The target is a SET domain-containing protein-lysine N-methyltransferase from Nitrospinota.

Target sequence: MKLKEGDSLFDPMSRNNGEVTKIINHPNGKLVTIRWRVDDHLPHDTEHFYSKIVKSIKKGEIEHTPSSEN

Starting minibinder: SMTILEFVGNIELFTALISEVESVVRREGKGGKDEIYAILRRYMPDMTPHESKNLYNMVMDFLEDKEEKEEEEEEEEQ

Folding the sequences together gives this model.
């Protein structure tokens, strides 16, 4: 599976919706910024290793909805 | 003023942080969380509570991934 900017994520434990806003290569690894939208609060960003997000999707811990129909 | 993305992208700073945290984990296991946060705050003193938690999670994920790779290499050598 491939994660790209603009993809939607859903964390069923917190019931928060997120968007992948940035994917960047660093020497220490590929990084992902997720912008979370929480009811009645300003959006906030979190940083993650790309491989960790992919693993979480594969384990079913977060739901992934690609921005396109590929 | 430095972002988490900029910090993690700095090989020298991130490697130093990982080394210190890894030392605590080896000594205290999961009971060293307060000491780990103190280390994070020394490297990035202006973090919000959300940013501190975010960096903690990234550091712990990095260490977990490192341990998994070392175990896989040992298994392949048999």
């Amino acid at each position: 599976m491939k994660l790209k900017e603009g993809d939607s994520l859903f964390d069923p434990m917190s019931r928060n919706n997120g968007e992948v806003t940035k994917i960047i290569n660093h020497p220490n690894g590929k990084l992902v910024t997720i912008r979370w939208r929480v009811d009645d609060h300003l959006p906030h960003d979190t940083e993650h290793f790309y491989s960790k997000i992919v693993k979480s999707i594969k384990k079913g811990e977060i739901e992934h909805t690609p921005s396109s129909e590929n | 003023s430095m972002t988490i993305l900029e910090f993690v992208g700095n090989i020298e700073l991130f490697t130093a942080l990982i080394s210190e945290v890894e030392s605590v984990v080896r000594r205290e296991g999961k009971g060293g969380k307060d000491e780990i946060y103190a280390i994070l705050r020394r490297y990035m003193p202006d973090m919000t509570p959300h940013e501190s938690k975010n960096l903690y999670n990234m550091v712990m994920d990095f260490l977990e991934d490192k341990e998994e790779k070392e175990e896989e290499e040992e298994e392949e050598e048999q």

All structures and outcomes described here were computed rather than measured.

## Step 1

Engineered into the starting binder, Leu5Met and Asn54Ser greatly loosened predicted binding. Leu5, in helix 1, had lain against the target's Leu31 and Glu47, while Asn54, in helix 4, had hydrogen-bonded to the Glu47 backbone. Serine may be too short for that bond, but the variant could not be placed reliably.

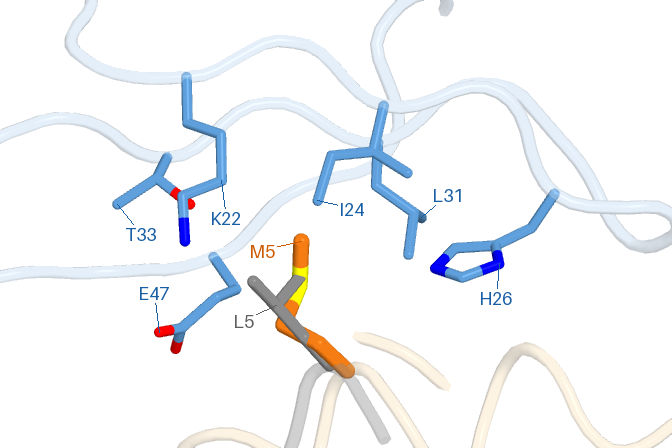
Leu5Met near target His26, Leu31 and Glu47, with the old side chain gray, the new one orange and target residues blue. Throughout, dashed lines are the polar contacts of just the one model drawn; only those that persist from model to model count as bonds in the text.

## Step 2

For Val8Tyr with Asn54Ser, predicted affinity declined steeply from the starting design. Val8, in helix 1, had nestled against the target's Leu31 and Phe49, where tyrosine might be too bulky. No dependable complex emerged, and the recurring Asn54Ser could equally have been responsible.

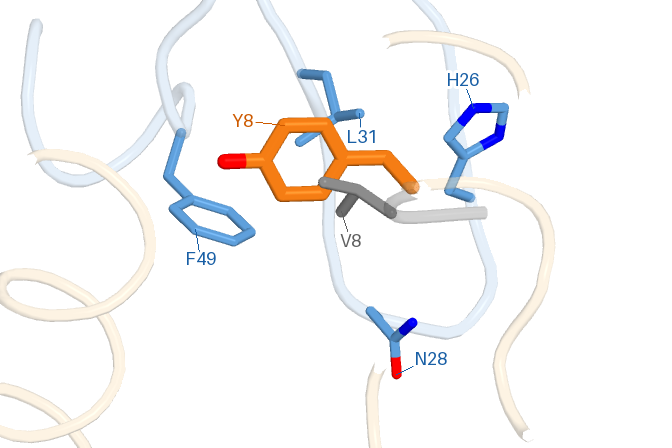
Val8Tyr laid onto the earlier pose, beside target Leu31 and Phe49.

## Step 3

Phe62Asn and Glu68Asp, both in helix 4, made for a worse binder in the model. Phe62 had rested on the target's Phe49, which the small, polar asparagine only grazed. The shorter Asp68 lost glutamate's salt bridge to target Lys55.

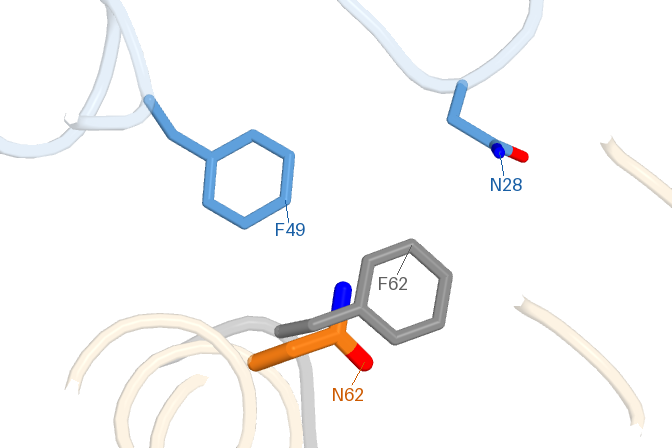
Phe62Asn beside target Asn28 and Phe49.

## Step 4

Per the model, binding after Leu5Asn and Phe14Trp moved sharply upward. Asn5 gave up leucine's contact with target Leu31 but kept the backbone hydrogen bond to His26, and its amide added bonds to His26 and Glu47. In helix 2, Trp14 covered the target's Asn28 and Phe49, as phenylalanine had. Better polar pairing and a broader ring may both have helped. The pair was carried forward.

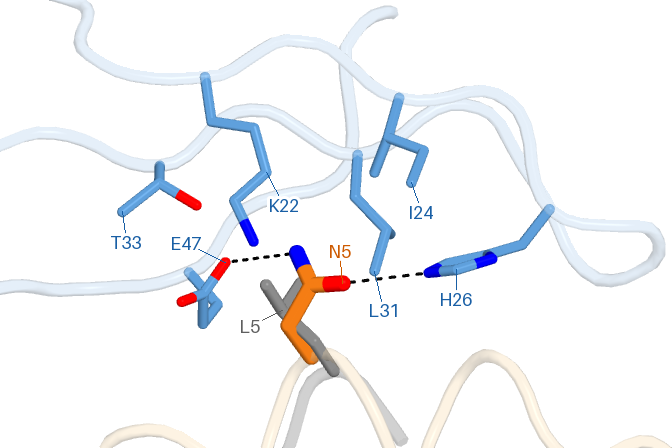
Leu5Asn among target His26, Leu31, Thr33 and Glu47.

## Step 5

Introduced into the best design so far, Ile4Ala and Met58Arg greatly weakened predicted binding. Ile4, in helix 1, had touched the target's Glu47, and Met58, in helix 4, had spanned Leu31, Glu47, His48 and Phe49. Shrinking one hydrophobic side chain and charging another probably disrupted this packing, though no reliable structure was available to check.

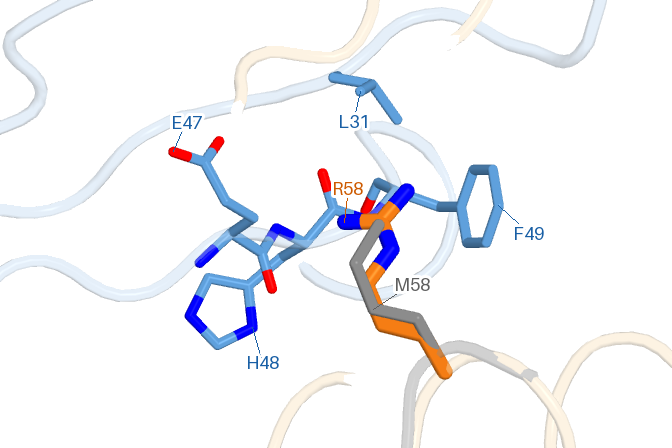
Met58Arg laid onto the earlier pose, near target Leu31, Glu47, His48 and Phe49.

## Step 6

With Ile11Glu and Met58Leu, computed affinity improved over the best design so far. Glu11, in helix 2, touched the target's Pro27 just as isoleucine had. Leu58 lost Leu31 but stayed on the target strand from Glu47 to Phe49. Elsewhere, binder Asn5 gained a hydrogen bond to Thr33, Val8 traded Phe49 for packing on His26, and Asp65 lost its salt bridge to Lys55. These mixed changes did not single out a cause. Both substitutions were kept.

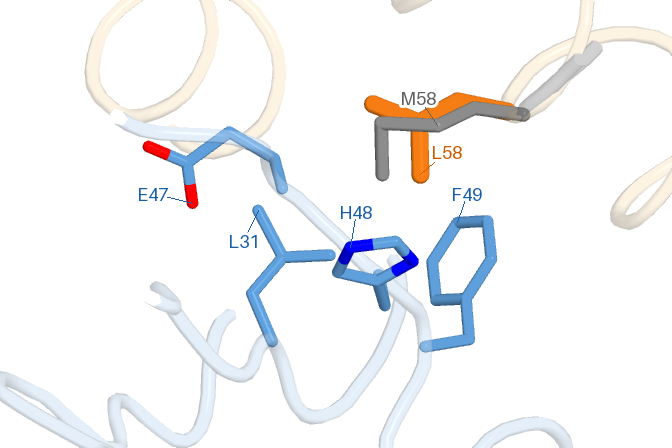
Met58Leu near target Leu31, Glu47, His48 and Phe49.

## Step 7

Val8Met and Leu58Ile made for a much worse binder, as modelled. Met8 reached more of the target, including Gly29 and Phe49, but lacked valine's backbone hydrogen bond to Asn28. Ile58 lost target His48, and binder Asn5 lost its backbone bond to His26. The altered shapes may have nudged helix 1 out of position.

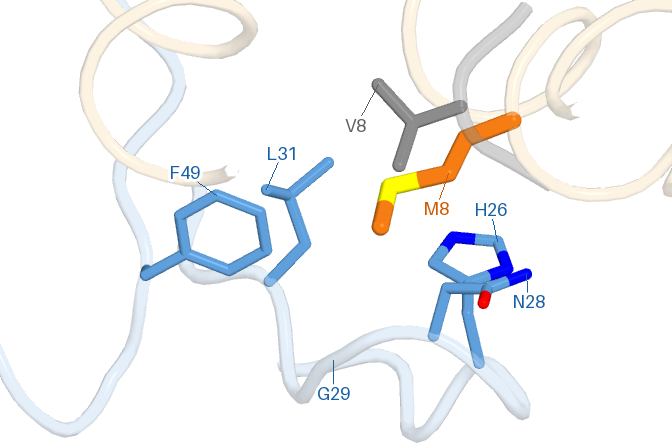
Val8Met among target His26, Asn28, Gly29, Leu31 and Phe49.

## Step 8

After Val8Asn and His50Thr, modelled binding moved downward. Asn8 retained valine's contacts with the target's His26, Asn28 and Leu31, while position 50, in helix 4, made no lasting contact before or after. The contacts explained little, though a polar amide may be a poor neighbor for Leu31.

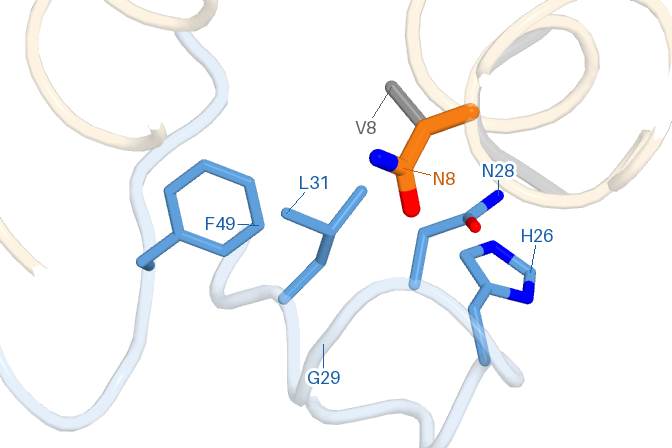
Val8Asn beside target His26, Asn28 and Leu31.

## Step 9

Built into the best design so far, Asn5Lys and Trp14Phe loosened predicted binding. Lys5 reached the target's Ile24 and still bonded to Thr33, but lost asparagine's side-chain hydrogen bonds to His26 and Glu47. Phe14 met target Asn28 as tryptophan had, with a smaller ring. Both positions from step 4 changed again, so their contributions remained entangled.

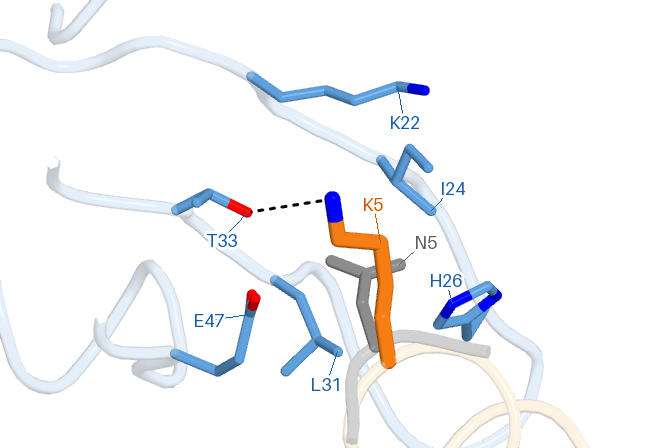
Asn5Lys among target Ile24, His26, Thr33 and Glu47.

## Step 10

For Gly9Thr with His50Ser, expected affinity fell below that of the best design so far. Gly9, in helix 1, had only brushed the target's His26, whereas Thr9 leaned on it and made a backbone hydrogen bond. Binder Asn5 meanwhile lost its bonds to His26 and Thr33, suggesting that the new contact displaced more useful ones. Ser50, like histidine, had no steady partner.

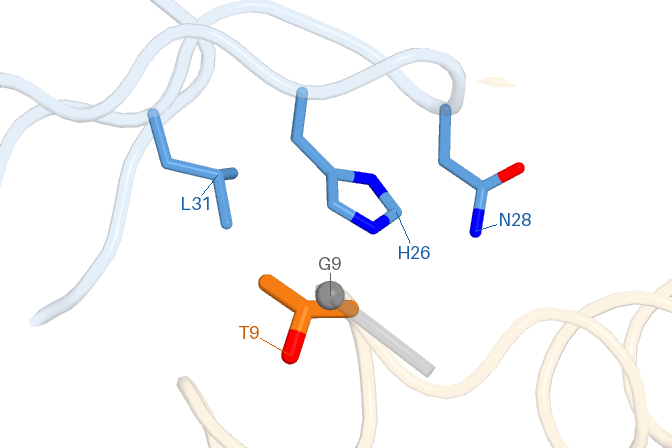
Gly9Thr beside target His26, Asn28 and Leu31.

## Step 11

Gly9Thr and Leu58Asp made for a far poorer predicted binder, with no trustworthy placement on the target. Aspartate would put a negative charge where leucine had lain against the target's acidic Glu47 and nonpolar Phe49. That mismatch plausibly explained why Gly9Thr fared worse here than in step 10.

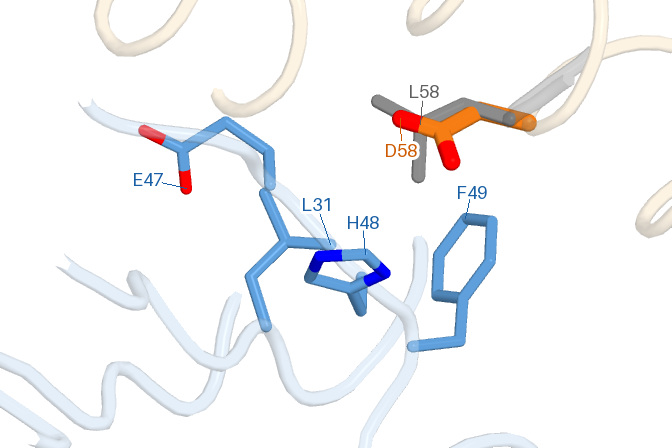
Leu58Asp laid onto the earlier pose, near target Glu47, His48 and Phe49.

## Step 12

Per the model, binding after Gly9Gln and Asn54Arg dropped sharply. Gln9 added contact with the target's His26. Arg54 formed a salt bridge with target Glu47 but gave up asparagine's bond to that residue's backbone and its contact with Thr46. Binder Asn5 also lost hold of Glu47, so the charge pair may have come at the expense of a better-fitting network.

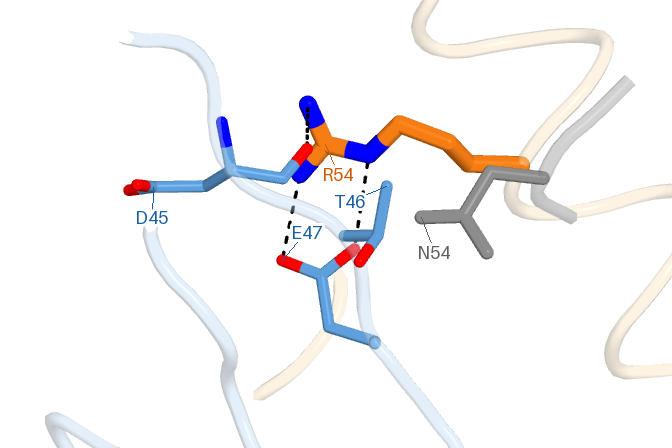
Asn54Arg beside target Asp45, Thr46 and Glu47.

## Step 13

Placed in the best design so far, Leu58Ala and Phe62Ile greatly loosened computed binding. Both original side chains had pressed on the target's Phe49 from adjacent turns of helix 4. The smaller replacements probably left that ring poorly covered, although the modelled complex was too uncertain to show it.

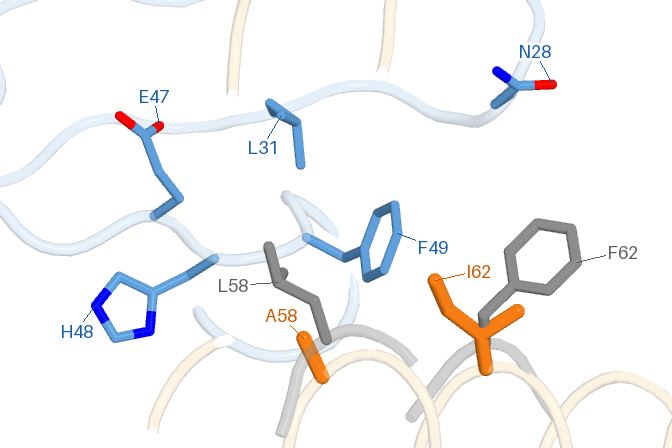
Leu58Ala and Phe62Ile laid onto the earlier pose, near target Glu47, His48 and Phe49.

## Step 14

With Leu58Pro and Glu64Tyr, predicted affinity declined steeply, and no credible binding mode appeared. Proline would be expected to distort helix 4 where leucine had met the target's Glu47, His48 and Phe49. Further along that helix, tyrosine could not reproduce Glu64's salt bridge to target Lys52.

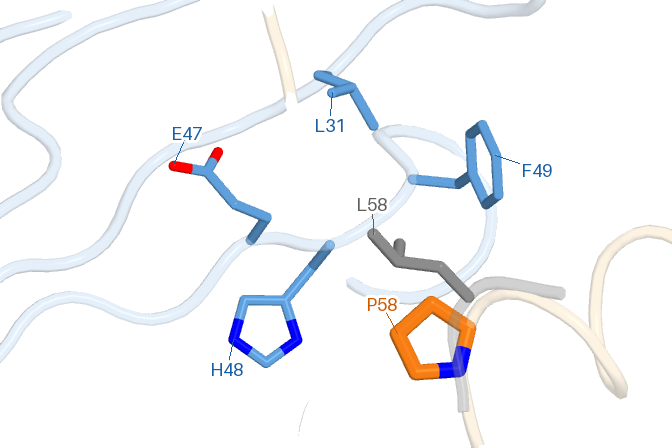
Leu58Pro laid onto the earlier pose, near target Glu47, His48 and Phe49.

## Step 15

Trp14Asn and Glu64Gln made for a much weaker binder in the model. Asn14 replaced the ring's packing on target Asn28 with a hydrogen bond, and neutral Gln64 lost the salt bridge to Lys52. Binder Val8 and Asn5 also lost their bonds to Asn28 and Thr33, respectively, suggesting that the large ring may have helped seat helix 1.

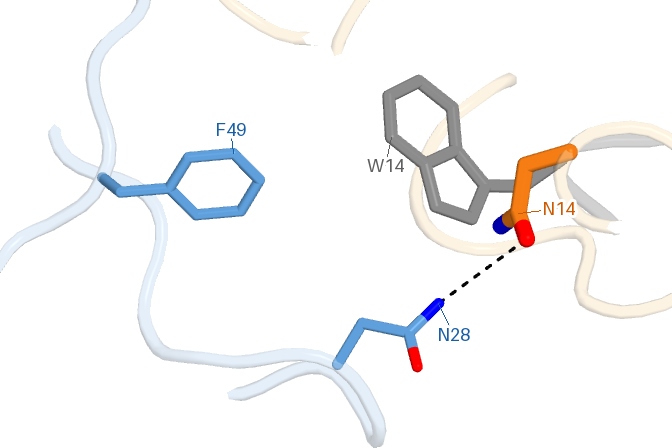
Trp14Asn beside target Asn28 and Phe49.

## Step 16

After Ile4Tyr and Leu58Tyr, modelled binding moved far downward. Both aliphatic side chains had fitted against the target's Glu47, and two bulky rings may have crowded that strand. The variant had no reliable position on the target, leaving the cause open.

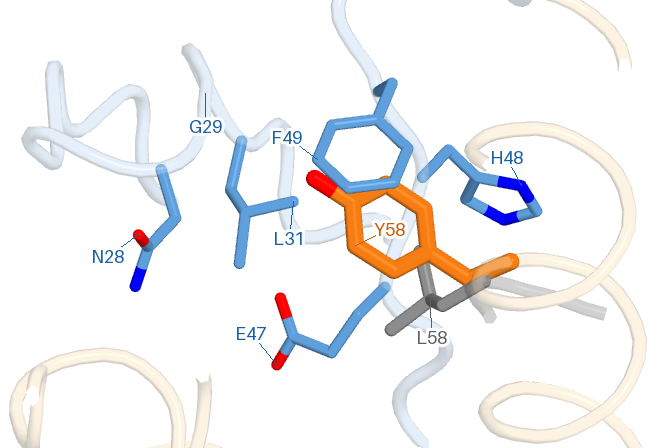
Leu58Tyr laid onto the earlier pose, near target Leu31, Glu47, His48 and Phe49.

## Step 17

Engineered into the best design so far, Trp14Gln and Asn54Ala greatly loosened predicted binding. They removed the ring that had rested on target Asn28 and the amide that had bonded to the Glu47 backbone. Either loss could account for the absence of a convincing complex.

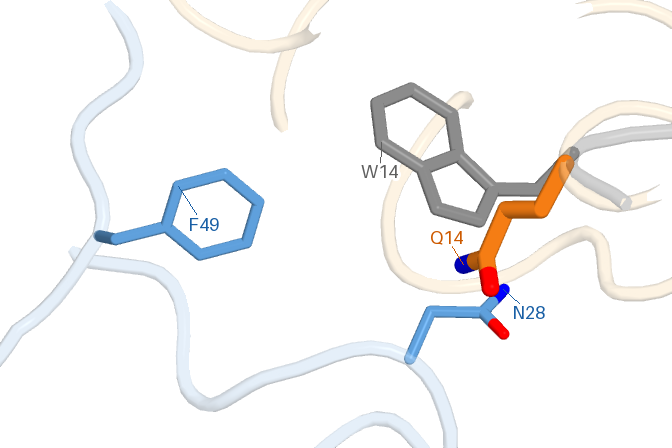
Trp14Gln laid onto the earlier pose, beside target Asn28 and Phe49.

## Step 18

For Asn5His with Phe62Val, computed affinity declined from the best design so far. His5 kept side-chain hydrogen bonds to the target's His26, Thr33 and Glu47 and added contact with Ile24 and Leu31, but lacked the backbone bond to His26. Val62 still touched target Phe49, with less surface to offer than phenylalanine. Either change might have been costly.

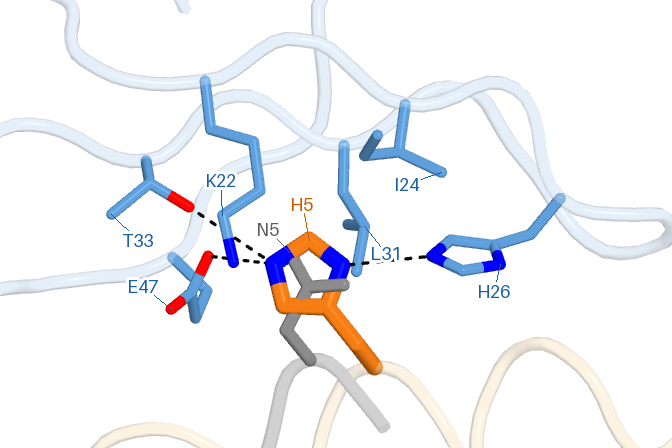
Asn5His among target Ile24, His26, Leu31, Thr33 and Glu47.

## Step 19

His50Arg and Asp61Tyr made for a better binder in the model. Arg50 reached the target's His44, where histidine had had no steady contact. Asp61, in helix 4, had touched only target Lys52. Tyr61 kept that contact, added Phe49, and hydrogen-bonded to Ser51 and the Lys52 backbone, plausibly because tyrosine combines a nonpolar ring with a polar tip. Binder Asn5 and Val8 regained Leu31 and Phe49, respectively, while Glu64 lost its salt bridge. Both substitutions were kept.

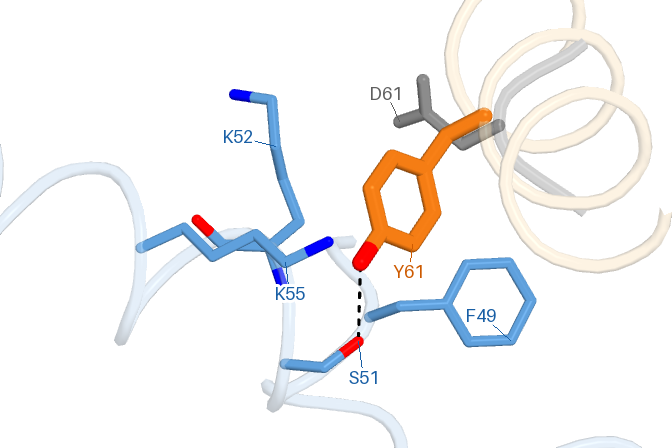
Asp61Tyr beside target Phe49, Ser51 and Lys52.

## Final design and what the predictions favor

The overall best design combined Leu5Asn, Ile11Glu, Phe14Trp, His50Arg, Met58Leu and Asp61Tyr. It was predicted to bind far better than the start, with a confidently modelled interface.

Final sequence: SMTINEFVGNEELWTALISEVESVVRREGKGGKDEIYAILRRYMPDMTPRESKNLYNLVMYFLEDKEEKEEEEEEEEQ

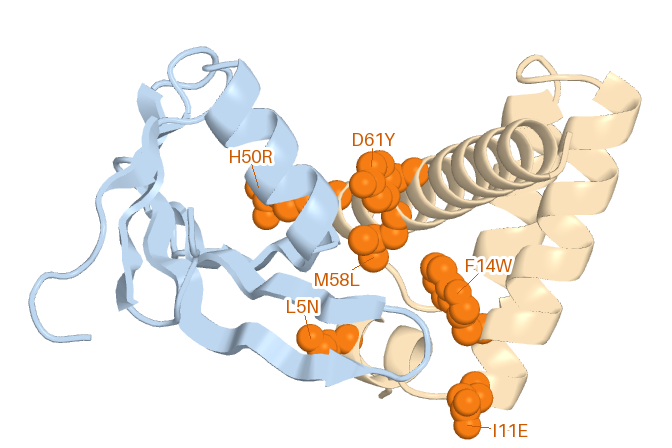
The final complex, with the target pale blue, the binder pale orange and side chains that differ from the start as orange spheres.

Because substitutions always came in pairs, preferences at single positions are inferences. The predictions favored hydrophobic cover around the target's Phe49: compact valine at binder position 8, leucine at 58, and aromatic rings at 14, 61 and 62. Position 58 appeared especially demanding, since only designs with leucine or methionine there fared well.

Beside that patch, the predictions favored two asparagines. Binder Asn5 linked the target's His26, Thr33 and Glu47, and Asn54 bonded to the Glu47 backbone. Every variant that replaced Asn54 did far worse. Ile4, Glu11 and Arg50 completed the interface against target Glu47, Pro27 and His44.

The predictions argued against enlarging positions 8 or 9, shrinking the rings at 14 or 62, and putting charge, proline or a differently shaped side chain at 58. Salt bridges to the target's Lys52 and Lys55 seemed dispensable, as the final design had neither, and new contacts did not pay off when the hydrogen bonds of Asn5 or Asn54 were lost.